User: The target is the putative N-acetyltransferase YjaB: MGQHSVIHTPRQRDYVELTRVWEASVRATHDFLPDSYIELLKNLVLTRYLDAVMLVCTKDSRQRITGFAGVAVGKIEMLFIDPAHRGQGLGKQLLRYAMEQFNADQLDVNEQNTQALAFYLKQGFEVVGRSEVDGMDQPYPLLHMRLRQNQQRSQHA

The starting design is a 66-residue minibinder: MEEVLRVLRRMWREFMRRVEQEGFSGEEKARELNRLLREIEDYARNNGLTEEDFREFLLEFLRFLQ

Where does it sit on the target?

Model: Its first two helices cover target Leu40, Leu44 and Arg48, while the third lies against target Tyr49, Ala52 and Glu77. Its tail reaches in among target Trp22, His30 and Asn110. All structures and changes in binding described here are computed, not measured.

User: Binder Phe15 rests on target Leu40, and binder Leu59 on target Ala52, Ala72 and Glu77. Is Phe15Asp/Leu59Tyr predicted to strengthen or weaken binding?

Model: Predicted to weaken it, so the starting design stays. No reliable pose emerges. A charge beside a leucine may be costly, or tyrosine may be too bulky; the effects cannot be separated.

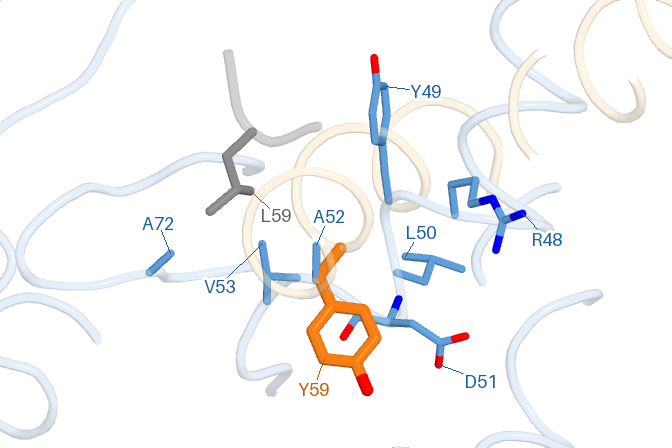
Leu59Tyr laid onto the earlier pose near target Tyr49, Ala52 and Ala72, with the old side chain gray, the new one orange and target residues blue. These views use one predicted model apiece and draw its polar contacts as dashes; some don't hold up in repeat predictions, and the text doesn't count them.

User: Changing only that leucine, does Leu59Arg bind more tightly in the prediction?

Model: No, about as tightly, and it is not kept. Arginine retains leucine's packing partners and hydrogen-bonds to the backbone of target Ala52. Binder Arg55 and Leu58 lose their packing, which may cancel the gain.

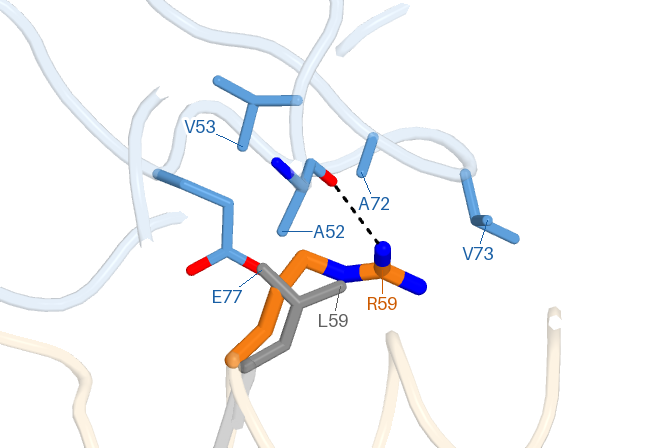
Leu59Arg beside target Ala52, Ala72 and Glu77.

User: Binder Leu37 lies against target Leu44 and Arg48. Does Leu37Glu/Leu59Met tend to improve or spoil binding?

Model: It is predicted to spoil it and is dropped. The pose is uncertain, but glutamate may suit the hydrophobic surface of target Leu44 poorly, despite the arginine nearby. Methionine's share is unknown.

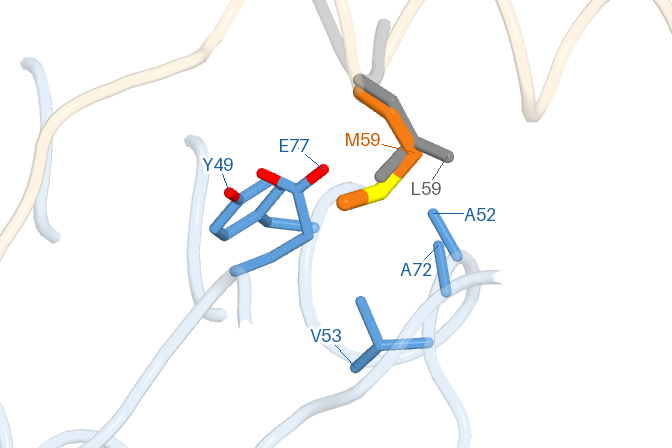
Leu59Met with target Tyr49, Ala52 and Glu77.

User: Binder Asn34 grazes target Thr47, and binder Leu65 packs against target Trp22 and Tyr49. Does Asn34Glu/Leu65Ala give a better or a worse binder?

Model: A better predicted binder, now the best design so far. Glu34 forms a salt bridge with target Arg48. Ala65 sits against target Asp108, Val109 and Asn110, while binder Phe64 takes over contact with target Trp22. The charge pair, the resettled tail or both could be responsible.

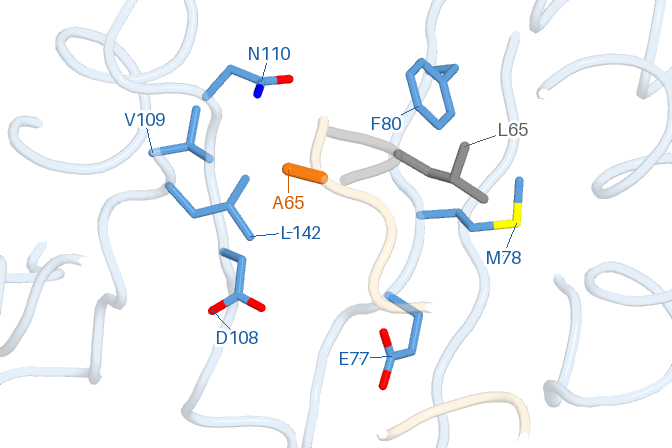
Leu65Ala near target Asp108, Val109 and Asn110.

User: Binder Arg55 now hydrogen-bonds to the backbone of target Ala52, and binder Arg63 shares a backbone hydrogen bond with target Gly135. Does Arg55Leu/Arg63Asn make a better binder?

Model: No, a worse one by prediction, so both arginines stay. There is no dependable pose to explain it, though losing positive charge near target Glu77 and Asp108 could matter.

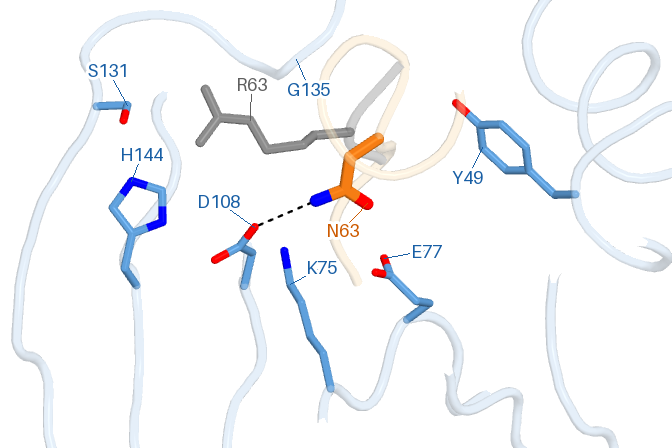
Arg63Asn with target Glu77, Asp108 and Gly135.

User: Binder Glu41 forms a salt bridge with target Arg48. Should I prioritize Glu41Asp/Arg63Lys, which also replaces the arginine beside target Gly135?

Model: No particular reason; predicted binding is about unchanged, and neither is kept. Asp41 preserves the bridge. Lys63 pairs with target Asp108 but approaches the like charge of target Lys75. Conserving both charges probably limits the effect.

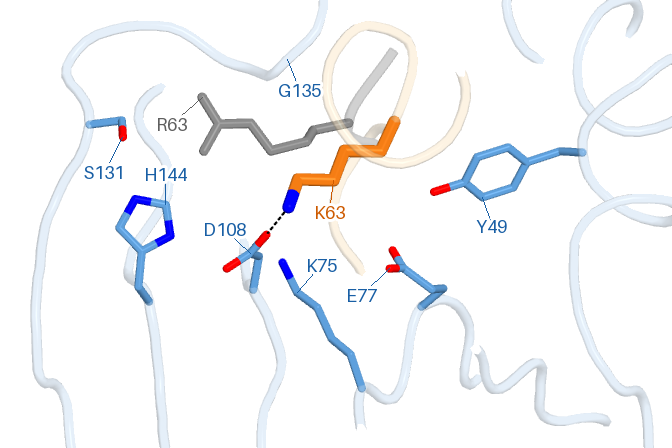
Arg63Lys near target Lys75, Glu77 and Asp108.

User: Binder Leu33 touches target Leu40, Asn43 and Leu44, and binder Leu59 now meets target Tyr49, Ala52 and Glu77. With that same glutamate changed too, is Leu33Ala/Glu41Gln/Leu59Ile predicted to strengthen or weaken binding?

Model: Neither; predicted binding stays about the same, so the design is set aside. Ala33 loses most contact, Gln41 hydrogen-bonds to target Arg48, and Ile59 keeps leucine's partners. New contacts from binder Ala30 to target Asn43 and binder Glu34 to target Thr47 may compensate.

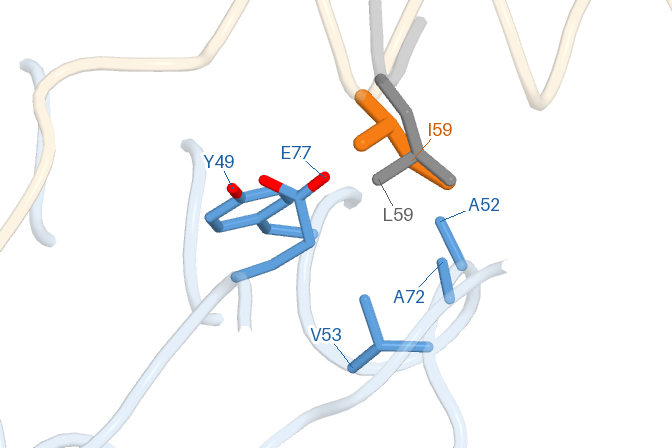
Leu59Ile beside target Tyr49, Ala52 and Glu77.

User: Binder Lys29 only brushes target Ser36 and Leu40. Does Lys29Met bind more tightly than the best design so far?

Model: Yes, it is predicted to, and it carries forward. Met29 packs against target Leu40. This substitution stands alone, so it earns the credit, probably because an uncharged chain covers that leucine better.

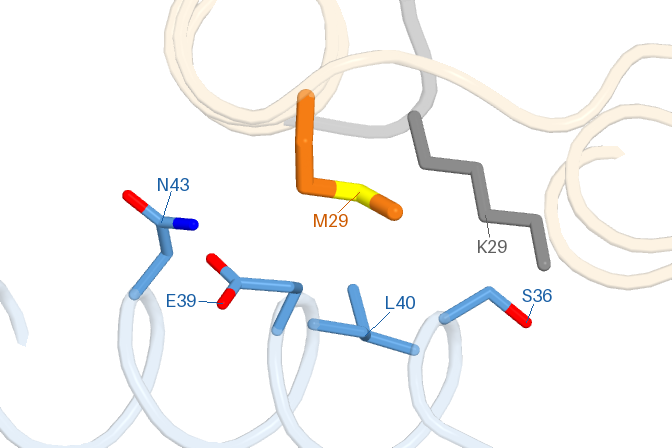
Lys29Met with target Ser36, Glu39 and Leu40.

User: Binder Glu20 skims target Gln138, while binder Glu34 and Glu41 both pair with target Arg48. Does Glu20Leu/Glu34Ser/Glu41Arg tend to improve or spoil binding?

Model: It spoils predicted binding and is discarded. Leu20 makes only glancing contacts, and neither Ser34 nor Arg41 holds the target steadily. Binder Phe15 and Leu37 also lose packing. Removing both acidic partners of target Arg48 while adding a positive charge is a likely cause.

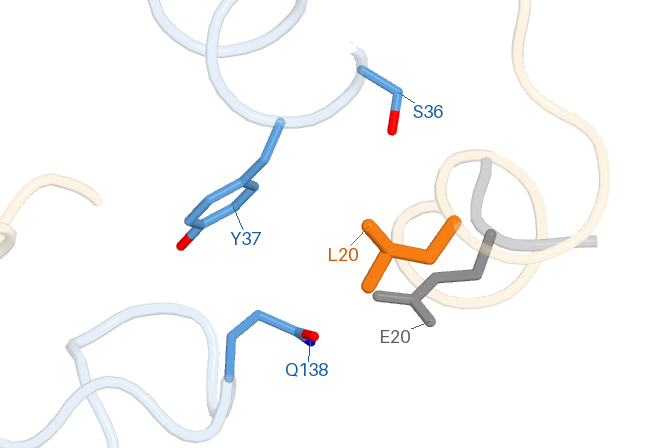
Glu20Leu near target Ser36, Tyr37 and Gln138.

User: Glu34Phe/Glu41Ala/Leu59Arg replaces those same two glutamates and the leucine on target Ala52 and Glu77. Is that a better or a worse binder?

Model: A far worse one in the prediction, with no trustworthy pose, and it is dropped. Leu59Arg alone is neutral in the starting design, so suspicion again falls on the lost salt bridges.

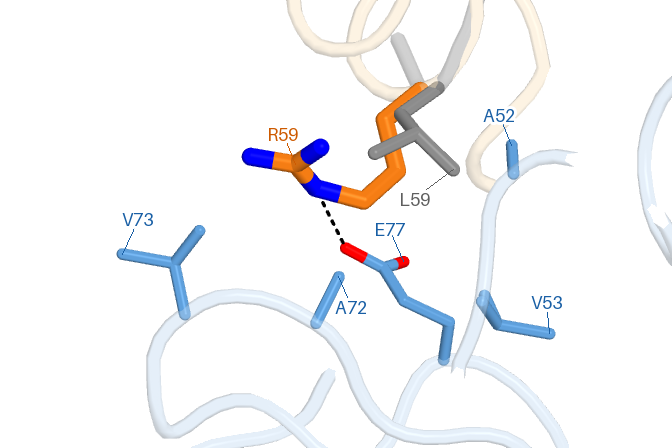
Leu59Arg with target Ala52, Val53 and Glu77.

User: Binder Leu33 still rests on target Leu40, Asn43 and Leu44. Does Leu33Val make a better binder?

Model: No, predicted binding is much the same, and leucine stays. Valine keeps only the contact with target Asn43, suggesting that this position's packing on the two leucines is dispensable.

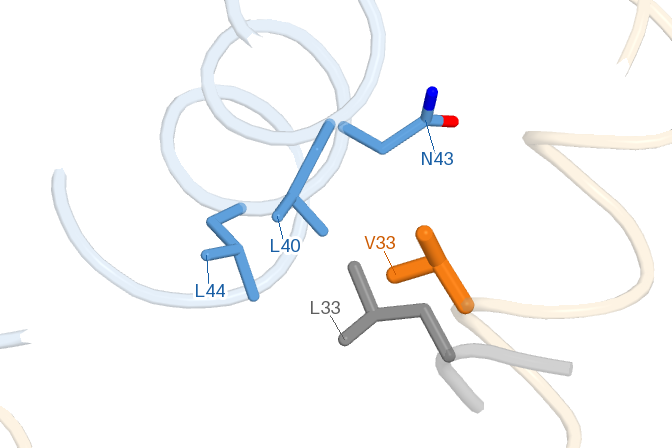
Leu33Val beside target Leu40, Asn43 and Leu44.

User: Binder Met16 contacts target Tyr37, Leu40 and Gln138, binder Met29 covers target Leu40, and binder Ala30 grazes target Asn43. Should I prioritize Met16Trp/Met29Lys/Ala30Lys?

Model: No, deprioritize it; predicted binding falls. Trp16 lies against target Leu40, Met136 and Gln138, but neither lysine finds a steady partner. Undoing the helpful Met29 probably accounts for at least part of the loss.

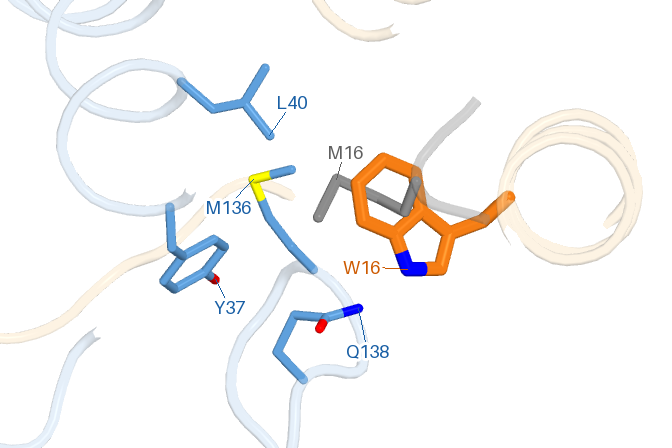
Met16Trp with target Tyr37, Leu40, Met136 and Gln138.

User: Binder Phe61, Leu62 and Phe64 all touch target Tyr49. The first also meets target Gly135 and Met136, the second target Glu77, and the third target Trp22, Leu41 and Asp134. Is Phe61Thr/Leu62Trp/Phe64Tyr predicted to strengthen or weaken binding?

Model: Neither; predicted binding is comparable, and the design is not kept. Thr61 hydrogen-bonds to target Tyr49, Trp62 reaches as far as target Trp22, Met78 and Phe80, and Tyr64 rests on target Tyr37, Leu41 and Asp134. Contacts lost by binder Phe15, Arg55 and Gln66 may offset the added packing.

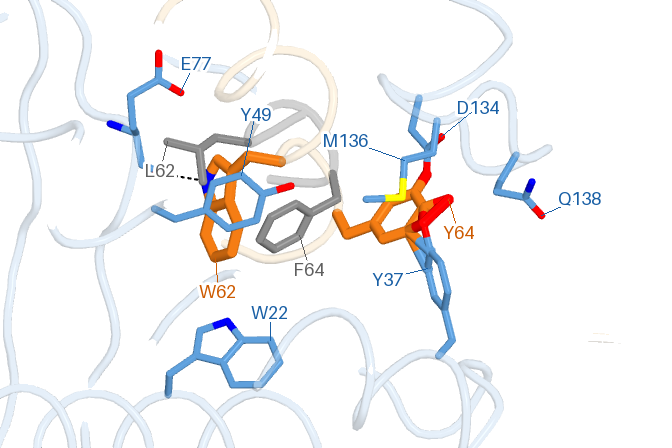
Phe64Tyr and Leu62Trp among target Trp22, Tyr37, Tyr49 and Asp134.

User: Glu20Lys/Leu62Asp changes the glutamate skimming target Gln138 and the leucine against target Tyr49 and Glu77. Does it bind more tightly?

Model: No, it is predicted to bind far less tightly and is rejected. No pose is reliable, but aspartate would plausibly bury a negative charge beside target Glu77. Lys20 may contribute too.

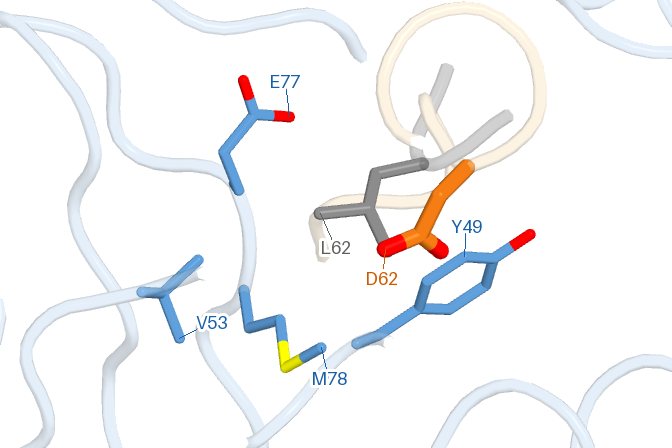
Leu62Asp near target Tyr49, Val53, Glu77 and Met78.

User: Returning to binder Leu62 and Phe64, both on target Tyr49, does Leu62Met/Phe64Ala tend to improve or spoil binding?

Model: It improves predicted binding and becomes the best design so far. Met62 fits against target Tyr49, Val53 and Met78, and Ala64 still touches target Leu41 and Asp134. Binder Arg63 switches its salt bridge from target Asp108 to Glu77, and binder Ala65 gains target Val26. A flexible chain and less bulk may together let the tail seat better.

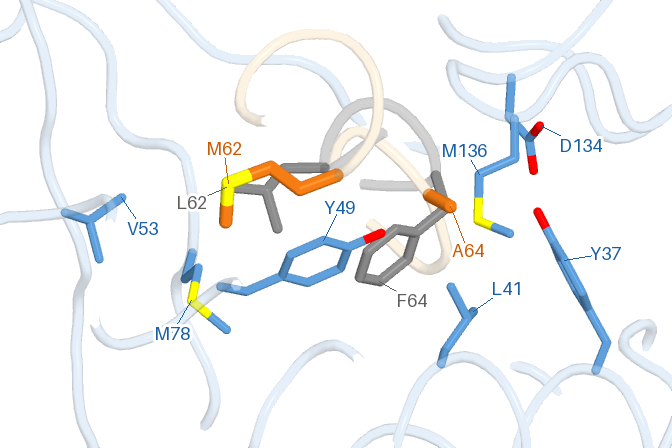
Phe64Ala and Leu62Met among target Leu41, Tyr49, Val53 and Met78.

User: Binder Arg55 hydrogen-bonds to the backbone of target Ala52. Does Arg55Lys give a better or a worse binder?

Model: Neither; the prediction stays comparable, and arginine remains. Lysine packs against target Ala52 instead, so that hydrogen bond seems replaceable.

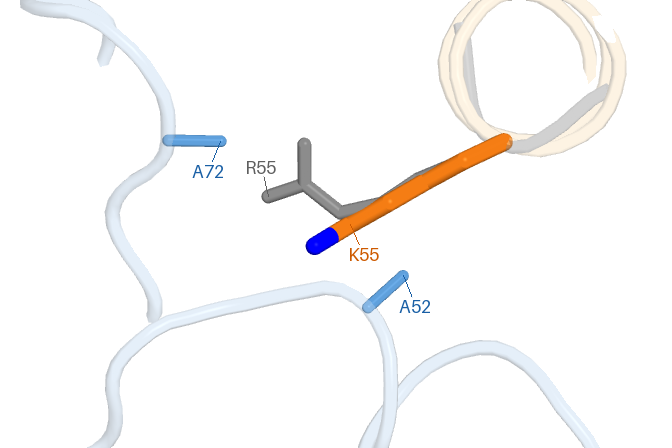
Arg55Lys beside target Ala52 and Ala72.

User: Binder Phe15 lies on target Leu40, binder Glu60 hardly reaches target Gly135, and binder Phe61 rests on target Met136. Does Phe15Leu/Glu60Gln/Phe61Arg make a better binder?

Model: Yes, a far better one by prediction, and all three carry forward. Arg61 hydrogen-bonds to the backbone of target Gly135, which binder Gln60 only brushes. Leu15 has no steady contact, but binder Val19 now covers target Leu40. Binder Arg13 loses its salt bridge to target Asp137. The new hydrogen bond and a more positive charge near this acidic target loop may help, though the contacts do not fully explain so large a gain.

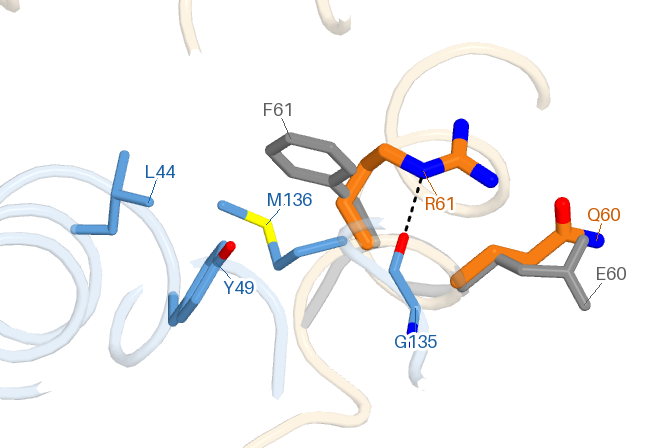
Phe61Arg and Glu60Gln near target Tyr49, Gly135 and Met136.

User: Binder Ala30 and Gln60 lightly touch target Asn43 and Gly135, respectively. Should I prioritize Ala30Ser/Gln60Gly?

Model: No, leave it out; predicted binding falls sharply. The contacts do not explain this: Ser30 gains a hydrogen bond to target Asn43, and Gly60 still grazes target Gly135. Both positions are helical, so serine and especially glycine may destabilize the binder's helices.

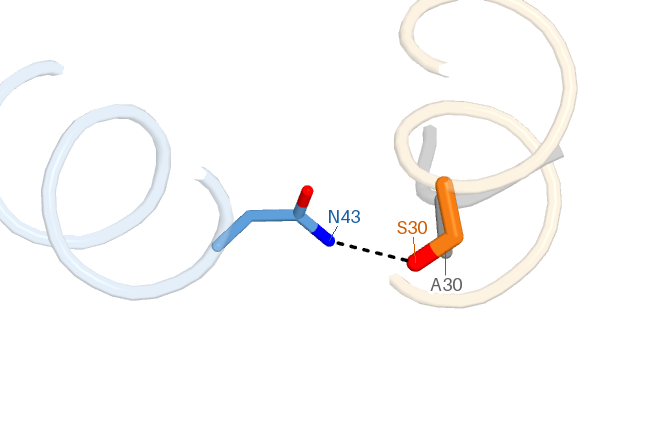
Ala30Ser beside target Asn43.

User: Binder Met16 touches target Tyr37, Leu40, Met136 and Gln138, and binder Leu59 touches target Ala52, Ala72 and Glu77. Does Met16Val/Leu59Arg bind more tightly than the best design so far?

Model: Yes, more tightly in the prediction, and both are kept. Val16 retains target Leu40 and Gln138. Arg59 adds packing on target Val53 and a hydrogen bond to the backbone of target Ala52. Binder Trp12 gains target Tyr49, and binder Arg13 regains its salt bridge. Since Leu59Arg is neutral in the starting design, the gain may come from valine or from arginine's changed surroundings.

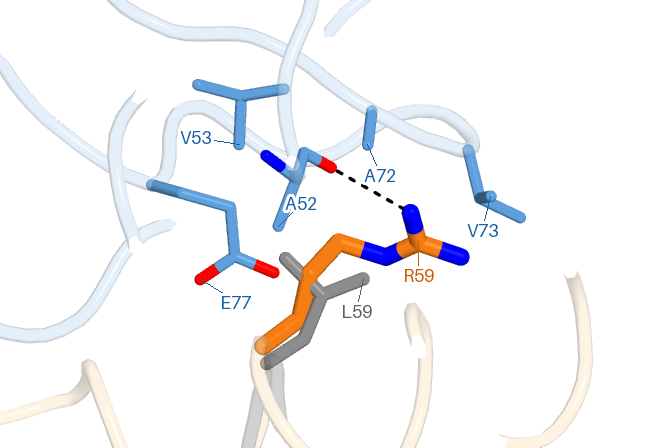
Leu59Arg among target Ala52, Val53, Ala72 and Glu77.

User: Which design is best overall, and what does this target want?

Model: That last design, predicted to bind far better than the start, carries Phe15Leu/Met16Val/Lys29Met/Asn34Glu/Leu59Arg/Glu60Gln/Phe61Arg/Leu62Met/Phe64Ala/Leu65Ala. Its sequence is: MEEVLRVLRRMWRELVRRVEQEGFSGEEMARELERLLREIEDYARNNGLTEEDFREFLRQRMRAAQ

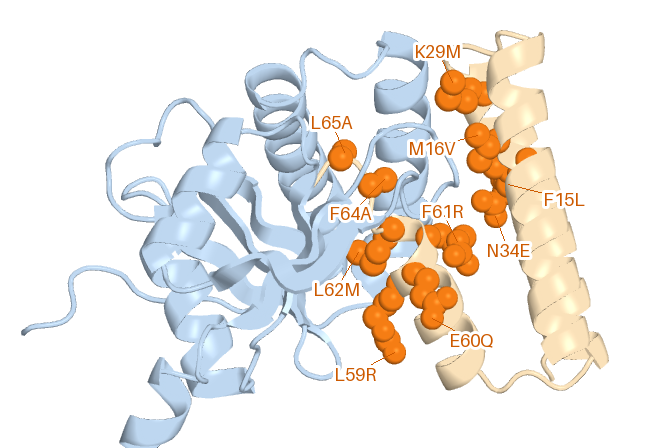
The whole final complex, with the target pale blue, the binder pale orange and side chains that differ from the start as orange spheres.

The predictions favor hydrophobic cover over target Leu40 and Leu44, supplied in this confidently modelled interface by binder Trp12, Val16, Val19, Met29 and Leu37. They favor acidic residues at binder positions 34 and 41 around target Arg48, and a nonpolar chain such as binder Met62 against target Tyr49 and Met78. Binder position 33 tolerates smaller side chains.

Binder arginines 13 and 63 pair with target Asp137 and Glu77, while those at 59 and 61 hydrogen-bond to target backbone. Alanines at binder positions 64 and 65 suit a tail whose Gln66 uses its backbone to hold target His30, Asn110 and Asn113. Most of these preferences are inferred from contacts or grouped substitutions; only Met29 shows a gain on its own.

The predictions argue against removing both acids beside target Arg48, putting acids at binder positions 15, 37 or 62, returning lysine to position 29, and pairing serine at 30 with glycine at 60 in the binder's helices.